Scientist: The target is O-acetyl-ADP-ribose deacetylase.

Target sequence: MSRVTAVRGDITRQQVDAVVNAANRGMRGGGGVDGAIHRAGGPEVLADCIARFPHGLTTGDAGWTTAGDLPARWVIHVVGPNHAAGERDRALLISCYRRALDVADELGATTVAFPLISAGIYGWPLDDAVDAAVTTLAETPSSVTEARIVAFDEAMFTRVERRLAAS

Starting minibinder: MDLDEFYRLMEELRELFAAGVKDDEELQAAFDPDSPLFGAGALYPPTEEELRRMREIVERNRR

A model of the two together, with the target as the first chain:
């Protein structure tokens, strides 16, 4: 079972075995956290996405690449549901966290940093996105010892901390 | 950065998209499941360029 922690900070600067990216189905980088991870990781991340995922990933799935210049060994890419565009099945959001932990176990990663998947422009309701992250990471059997939820601002950090305290 | 503006712009973009605005290519690209213009939707601060594009989409659809 993983210890679920929260930090306020930049996910691209976390020193962990694996960092989780909110990727798109194409697996070719993009904006938001995806863009930030690719910029910090350098061109090796995109090259590995192309080599390993020539056909991308489906919503709710996960895969890994090299982390390049990130202070991690791997990036675990997940494709979160786009709530604003009608992908509102909560099982897809839960699957992102479960499959990321499965990938981490296969890699031997024991510390993993997570963003709040689907909680930005994709519009997953914030309290439910926090609940899905906290409960799924805490309840999924895994060799991961620390699942670190990284919130970029104080308001989001406080939401995650409150949910952790209620557990 | 003005995080209140960022959160407001995300809400306005979602509202425009839900209202069925189809003739704005960047608005459609923002919600493209294969290659979304502003990323895959994890909560993370935008670049200055992303924020500027968000403002422009909202402003030109404010009629």
């Amino acid at each position: 079972m993983s210890r679920v922690t929260a930090v306020r900070g930049d996910i691209t600067r976390q020193q962990v075995d694996a960092v989780v990216n909110a990727a798109n189905r194409g697996m070719r980088g993009g904006g938001g956290v995806d863009g930030a991870i690719h910029r910090a990781g350098g061109p090796e991340v995109l090259a590995d996405c192309i080599a390993r995922f020539p056909h991308g990933l489906t919503t709710g799935d996960a895969g890994w690449t090299t982390a390049g210049d990130l202070p991690a060994r791997w990036v675990i890419h997940v494709v979160g549901p786009n709530h604003a565009a009608g992908e509102r099945d909560r099982a897809l959001l839960i699957s992102c966290y479960r499959r990321a932990l499965d990938v981490a176990d296969e890699l031997g990663a024991t510390t993993v940093a997570f963003p709040l998947i689907s909680a930005g422009i994709y519009g997953w309701p914030l309290d439910d996105a926090v609940d899905a992250a906290v409960t799924t990471l805490a309840e999924t059997p895994s060799s991961v010892t620390e699942a670190r939820i990284v919130a970029f601002d104080e308001a989001m950090f406080t939401r995650v901390e409150r949910r952790l305290a209620a557990s | 950065m003005d995080l209140d503006e960022f959160y407001r712009l995300m809400e306005e973009l979602r509202e425009l998209f839900a209202a069925g605005v189809k003739d704005d290519e960047e608005l459609q690209a923002a919600f493209d499941p294969d290659s979304p213009l502003f990323g895959a939707g994890a909560l993370y601060p935008p670049t200055e360029e992303e924020l500027r594009r968000m403002r422009e989409i909202v402003e030109r659809n404010r009629r």

Colleague: All the structures and binding effects here are computed predictions, not laboratory measurements.

Scientist: The first trial is D34G. The binder's Asp34, in a loop, makes a backbone hydrogen bond with the target's Gly26. What happens?

Colleague: It is predicted to diminish binding. Gly34 only grazes the target's Asn24 and Gly26, and the backbone bond from binder Leu43 to target Leu116 also goes. Glycine's flexibility may loosen the loop.

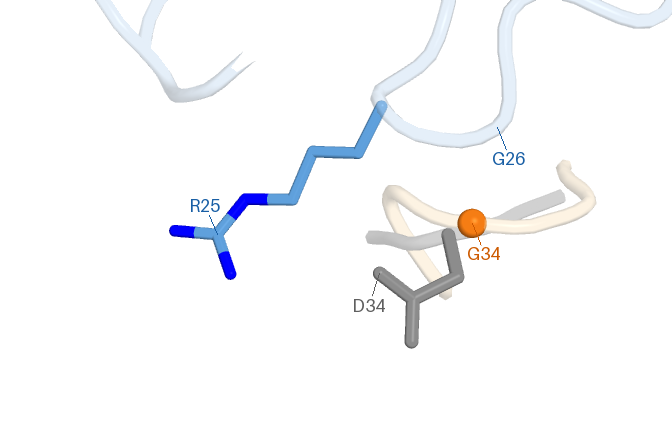
D34G near the target's Arg25 and Gly26, with the old side chain gray, the new one orange and target residues blue. In every panel, a dashed line is a polar contact in that particular model; the text follows the consensus of the predictions, so the two can differ.

Scientist: What about Y7K/A42D? Binder Tyr7, in the first helix, hydrogen-bonds to target Asp153, and Ala42, in the loop, rests on target Pro115.

Colleague: The pair is expected to reduce affinity. Lys7 forms a salt bridge with Asp153, while Asp42 lies against the target's Val33, Pro115 and Leu116. Burying a charge among those nonpolar residues could be costly, though either substitution may be responsible.

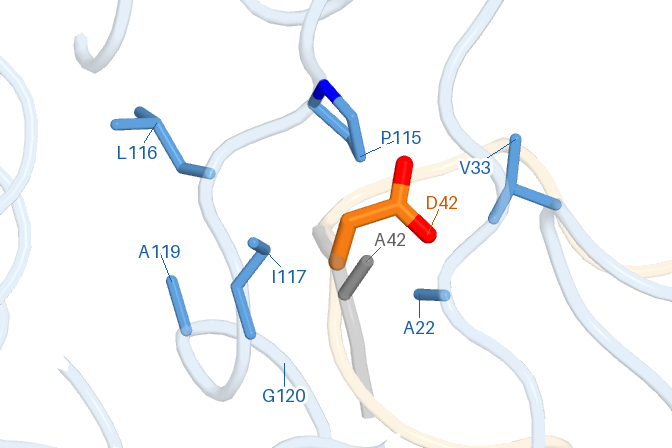
A42D among the target's Val33, Pro115 and Leu116.

Scientist: And A30G/G39S? Binder Ala30, in the second helix, brushes target Ile121, while Gly39, in the loop, skims the target's Gly31, Gly32, Ile121 and Tyr122.

Colleague: That is predicted to be strongly deleterious. Both positions still make only faint contact, and binder Pro36 leaves Tyr122. The cause may be conformational: glycine destabilizes helices, and serine cannot adopt every turn that glycine can.

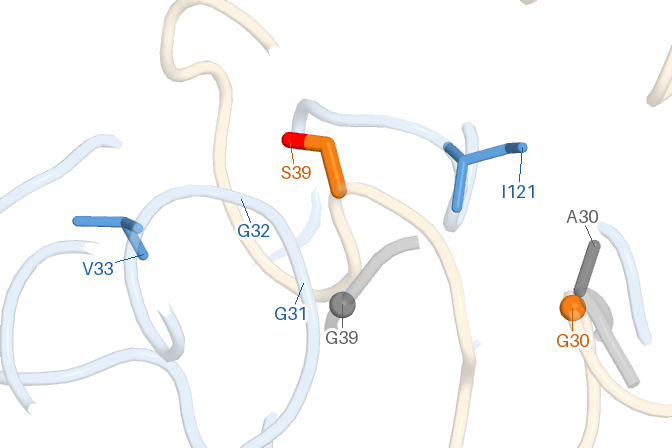
G39S and A30G with the target's Gly31, Gly32, Val33 and Ile121.

Scientist: In Y7W/A40K, binder Tyr7 starts out bonded to target Asp153, and loop residue Ala40 sits against the target's Ala22, Ala23 and Tyr122. How does it fare?

Colleague: Affinity is expected to fall sharply. Trp7 keeps the bond and adds packing on the target's Leu126 and Met156. Lys40 lies against the target's Asn24 and Tyr122, and the binder's Asp34 and Pro36 lose their hold. Lysine may crowd the loop, but its effect isn't isolated.

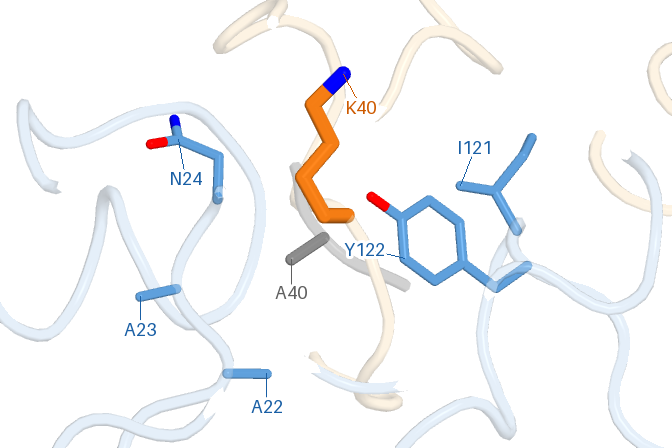
A40K beside the target's Ala22, Ala23, Asn24 and Tyr122.

Scientist: F6K/R14I alters the binder's first helix. Phe6 leans on target Phe152, and Arg14 lies along the target's Ala84 and Gly123, hydrogen-bonding to the backbone of Gly120.

Colleague: Together they are predicted to diminish binding greatly. Lys6 hardly reaches Phe152, and Ile14 retains only Ala84. Losing aromatic packing and arginine's long-reaching hydrogen bond could both matter.

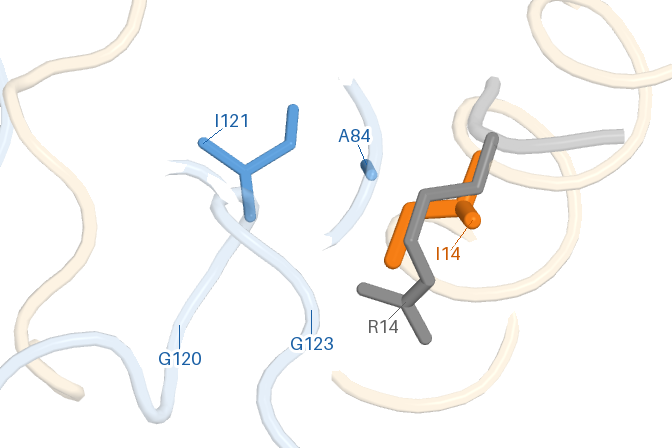
R14I with the target's Ala84, Gly120 and Gly123.

Scientist: What does A42S/L43A do? Binder Ala42 touches target Pro115. Its neighbor Leu43 bonds to the backbone of target Leu116 and packs against Ala119, Gly120, Phe152 and Met156.

Colleague: It is expected to reduce affinity substantially. Both new residues make only glancing contact, and binder Tyr44 loses target Ile11. Alanine probably leaves a hydrophobic space unfilled, and serine's polarity may add to the cost.

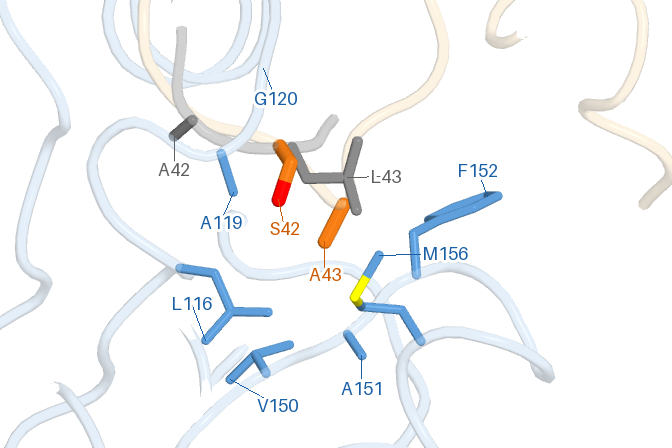
A42S and L43A near the target's Leu116, Ala119, Phe152 and Met156.

Scientist: Next is L3W. Leu3, early in the binder's first helix, sits against the target's Phe152 and Asp153.

Colleague: This is predicted to boost binding, so it becomes the working design. Trp3 has the same partners, and its broad ring probably covers them better. Binder Tyr44 gains contact with Phe152, while Phe6 and Leu43 lose theirs, and Leu43 gives up its bond to target Leu116.

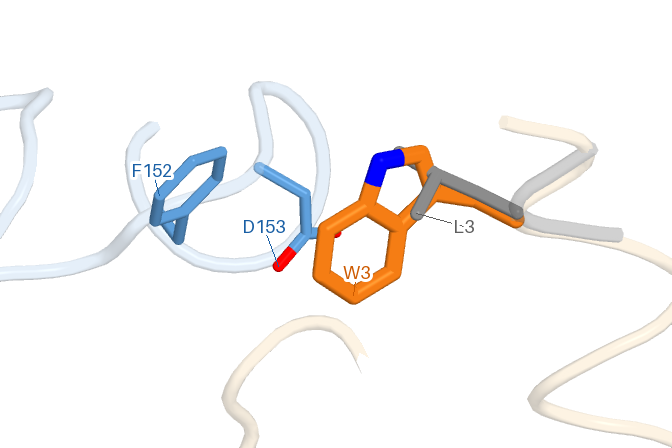
L3W against the target's Phe152 and Asp153.

Scientist: With Trp3 in place, what about F38L? Binder Phe38, in the loop, makes a backbone hydrogen bond with target Gly32.

Colleague: The substitution is predicted to be deleterious. Leu38 packs against target Ile121 instead, and a few contacts appear elsewhere. The aromatic ring may help hold the loop in shape, though the contacts alone don't settle it.

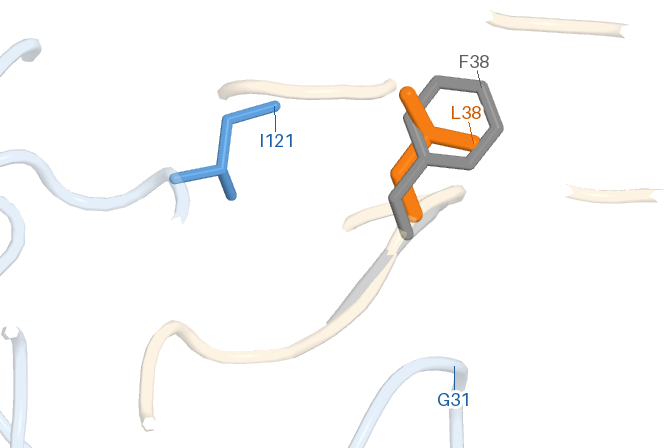
F38L near the target's Gly31 and Ile121.

Scientist: And Y44L? The binder's loop residue Tyr44 hydrogen-bonds to target Asp10 and nestles against it and the target's Gly32, Val33, Ala36 and Phe152.

Colleague: Binding is predicted to diminish severely. No reliable bound arrangement emerges, so the new contacts are unknown. Leucine lacks both the ring and the hydroxyl, which suggests that tyrosine anchors the loop.

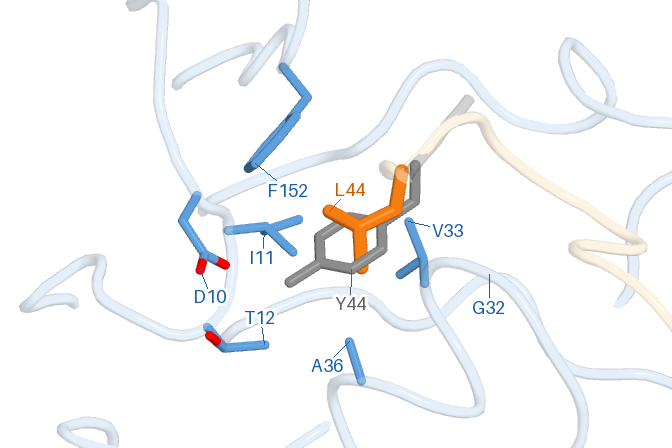
Y44L with the target's Asp10, Val33, Ala36 and Phe152.

Scientist: Consider R14V/S35L. Binder Arg14 spans the target's Ala84, Gly120 and Gly123, while Ser35, in the loop, just brushes target Asn24.

Colleague: The pair is expected to reduce affinity. Val14 keeps only Ala84, Leu35 gains nothing, and binder Met10 slips off target Ile121. As with isoleucine, the Gly120 bond disappears. That points to arginine's value, although both replacements came with another substitution.

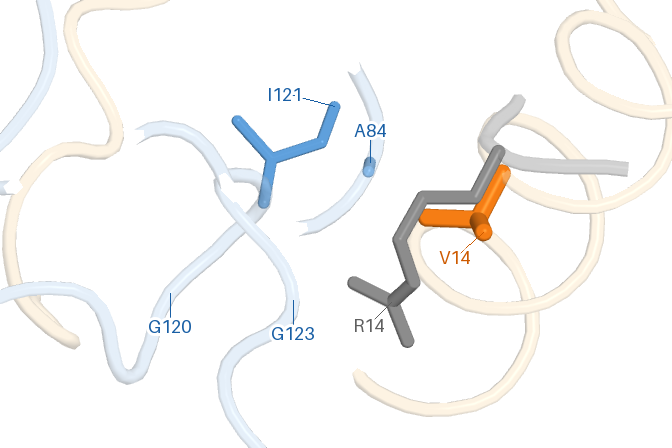
R14V with the target's Ala84, Gly120 and Gly123.

Scientist: How about F31W? Phe31, in the binder's second helix, rests on the target's Ala84 and Ile121.

Colleague: It is predicted to be highly deleterious. Trp31 touches the same residues, but binder Asp34 loses its backbone bond to target Gly26. The larger ring may displace the adjoining loop.

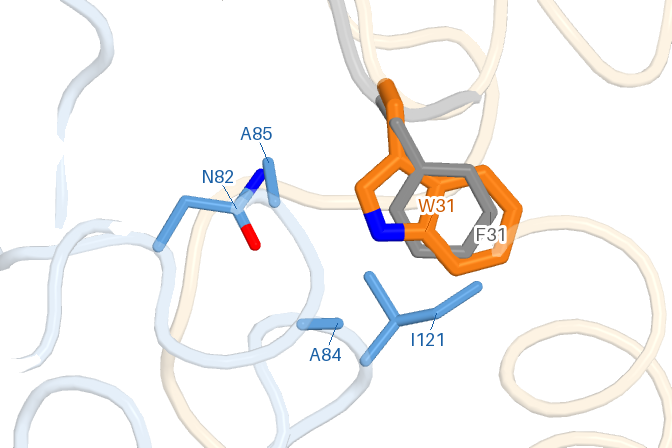
F31W beside the target's Asn82, Ala84 and Ile121.

Scientist: W3L/P36A restores the binder's original leucine and changes the loop. Trp3 covers the target's Phe152 and Asp153, and Pro36 contacts target Asn24.

Colleague: That is predicted to diminish binding. Leu3 keeps the same partners and Ala36 makes a backbone bond to target Gly31, but the binder's Asp34 loses its Gly26 bond and Tyr44 leaves Phe152. Giving up tryptophan could explain the outcome, so proline's share is unclear.

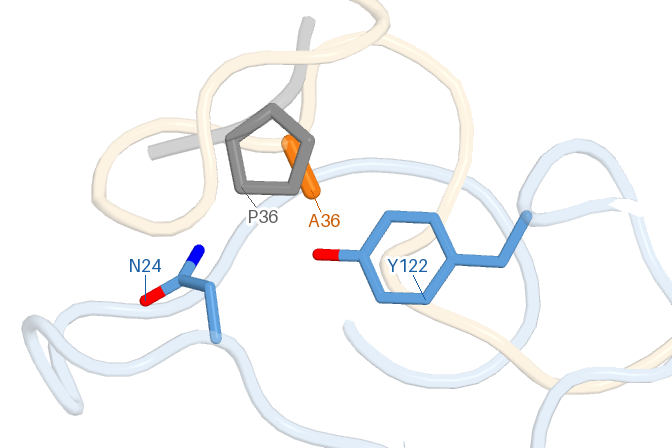
P36A near the target's Asn24 and Tyr122.

Scientist: What of F31A/G41L? Binder Phe31 lies on the target's Ala84 and Ile121, and Gly41, in the loop, makes backbone bonds with the target's Ala119 and Gly120.

Colleague: Affinity is expected to drop steeply, and the binder cannot be placed with confidence. Alanine removes a packing ring, while leucine adds bulk where the backbones approach closely. Either could be disruptive.

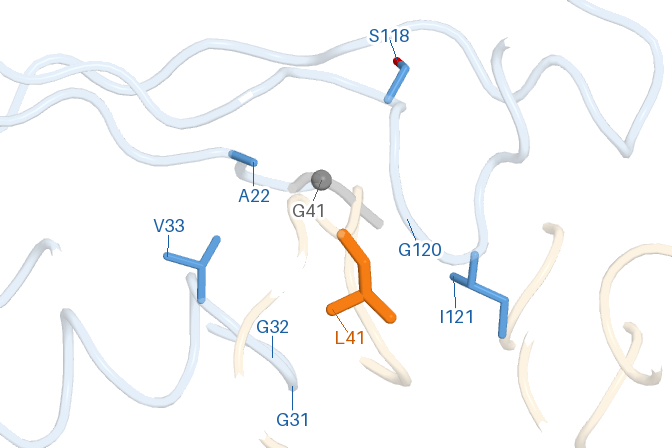
G41L with the target's Ser118, Gly120 and Ile121.

Scientist: Then L13F/F38L. Leu13, in the binder's first helix, contacts target Ile121, and Phe38 has its backbone bond to target Gly32.

Colleague: This combination is predicted to diminish binding markedly. Phe13 still meets Ile121, while Leu38 only skims the target's Gly31 and Gly32. F38L alone was milder, so the extra bulk at position 13 probably adds a penalty.

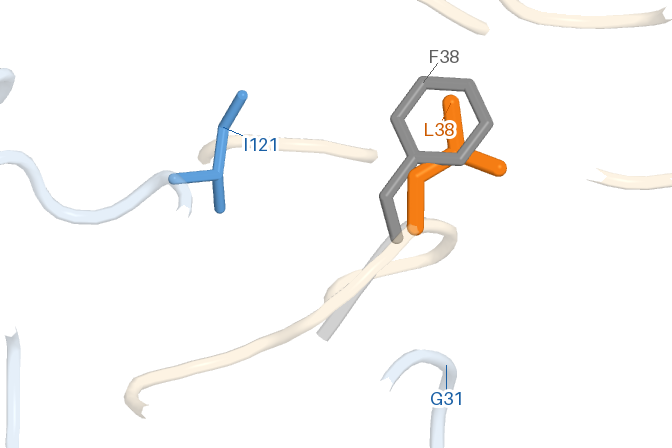
F38L with the target's Gly31 and Ile121.

Scientist: What does F31V do to the binder's packing against the target's Ala84 and Ile121?

Colleague: It is expected to reduce affinity greatly. Val31 loses that packing and makes a backbone hydrogen bond to target Asn82. The loop forms new bonds but releases the target's Gly26 and Asn24. With both tryptophan and valine disfavored, phenylalanine's size seems to fit best.

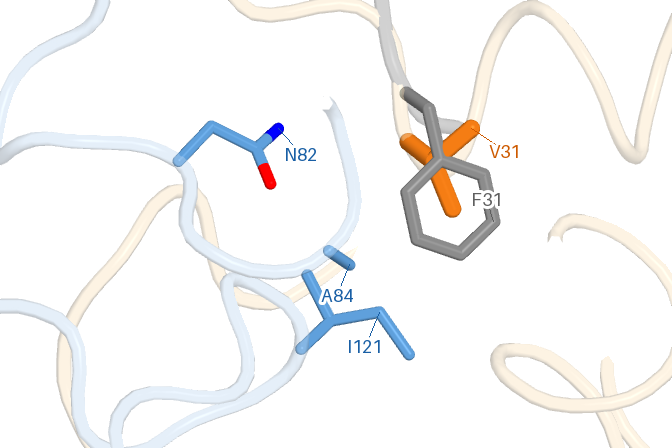
F31V near the target's Asn82, Ala84 and Ile121.

Scientist: And F31N/A42V? These replace the binder's ring on target Ala84 and Ile121, and its methyl group on target Pro115.

Colleague: The pair is predicted to be strongly deleterious. Asn31 hydrogen-bonds to target Asn82, and Val42 touches the target's Ala22, Val33 and Pro115. The loop again loses Gly26 and Asn24, echoing F31V. A polar bond apparently cannot replace the ring, though Val42 may contribute too.

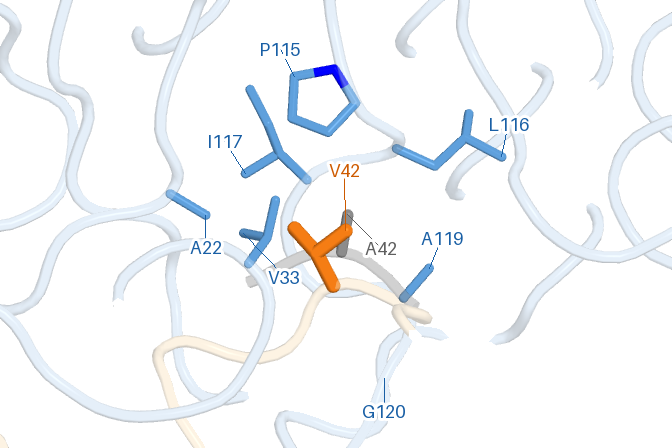
A42V among the target's Ala22, Val33 and Pro115.

Scientist: D34M/L43I changes both sides of the loop. Binder Asp34 has its backbone bond to target Gly26, and Leu43 now rests on the target's Gly120 and Met156.

Colleague: It is expected to enhance affinity, and both substitutions join the working design. Met34 keeps the bond and lies along target Arg25, taking over packing from binder Pro33. Ile43 contacts the target's Ala119 and Met156. Methionine may suit arginine's nonpolar stem, and isoleucine may fit more snugly, but neither can be credited alone.

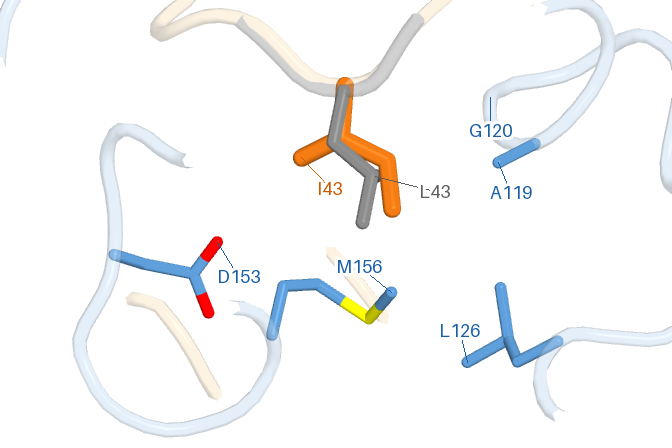
L43I beside the target's Ala119, Gly120 and Met156.

Scientist: On that background, what about A42F? Binder Ala42 still touches target Pro115.

Colleague: Binding is predicted to diminish. Phe42 reaches the target's Val33 and Leu116 as well, but binder Tyr44 loses contact with target Gly32. The site probably has little spare room, which fits the other larger replacements.

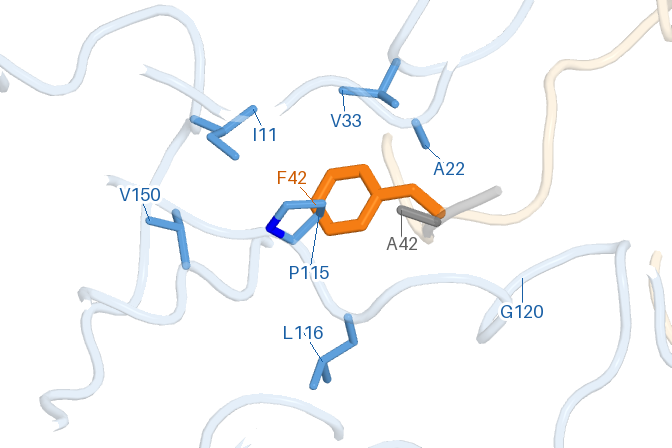
A42F among the target's Val33, Pro115 and Leu116.

Scientist: Which design is best overall?

Colleague: The one carrying L3W/D34M/L43I. It is predicted to boost binding over the start, and its interface is modelled with confidence.

Final sequence: MDWDEFYRLMEELRELFAAGVKDDEELQAAFDPMSPLFGAGAIYPPTEEELRRMREIVERNRR

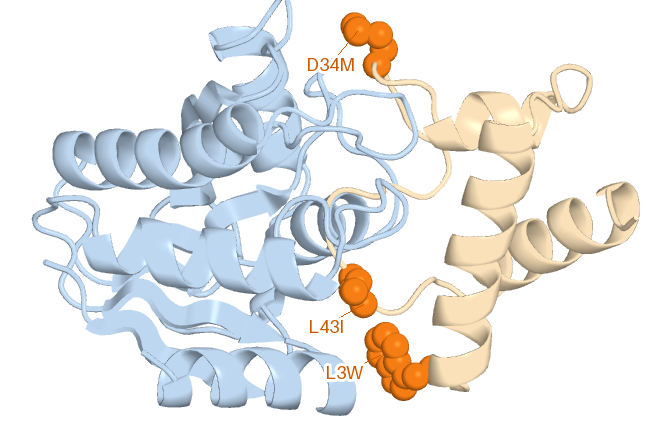
The final complex, with the target pale blue, the binder pale orange and side chains that differ from the start as orange spheres.

Scientist: So what does this target want from a binder?

Colleague: The predictions favor aromatic residues of the appropriate size at key binder positions: Trp3 on the target's Phe152 and Asp153, Phe31 on Ala84 and Ile121, and Tyr44 bonded to Asp10. In the binder's first helix, they support keeping Leu13 against target Ile121 and, less directly, Arg14 reaching the backbone of target Gly120.

In the binder's loop, they favor retaining Phe38 and pairing Met34, along target Arg25, with a branched hydrophobic Ile43 near target Met156. Binder positions 39 to 42 appear best left as glycine and alanine, letting the backbones meet, though most of that evidence comes from paired substitutions.

They argue against bulk or charge in that tight stretch, glycine at position 34, alanine at 43, and replacing Phe31 or Tyr44. Extra contacts are not expected to help when they come at the expense of the loop's fit.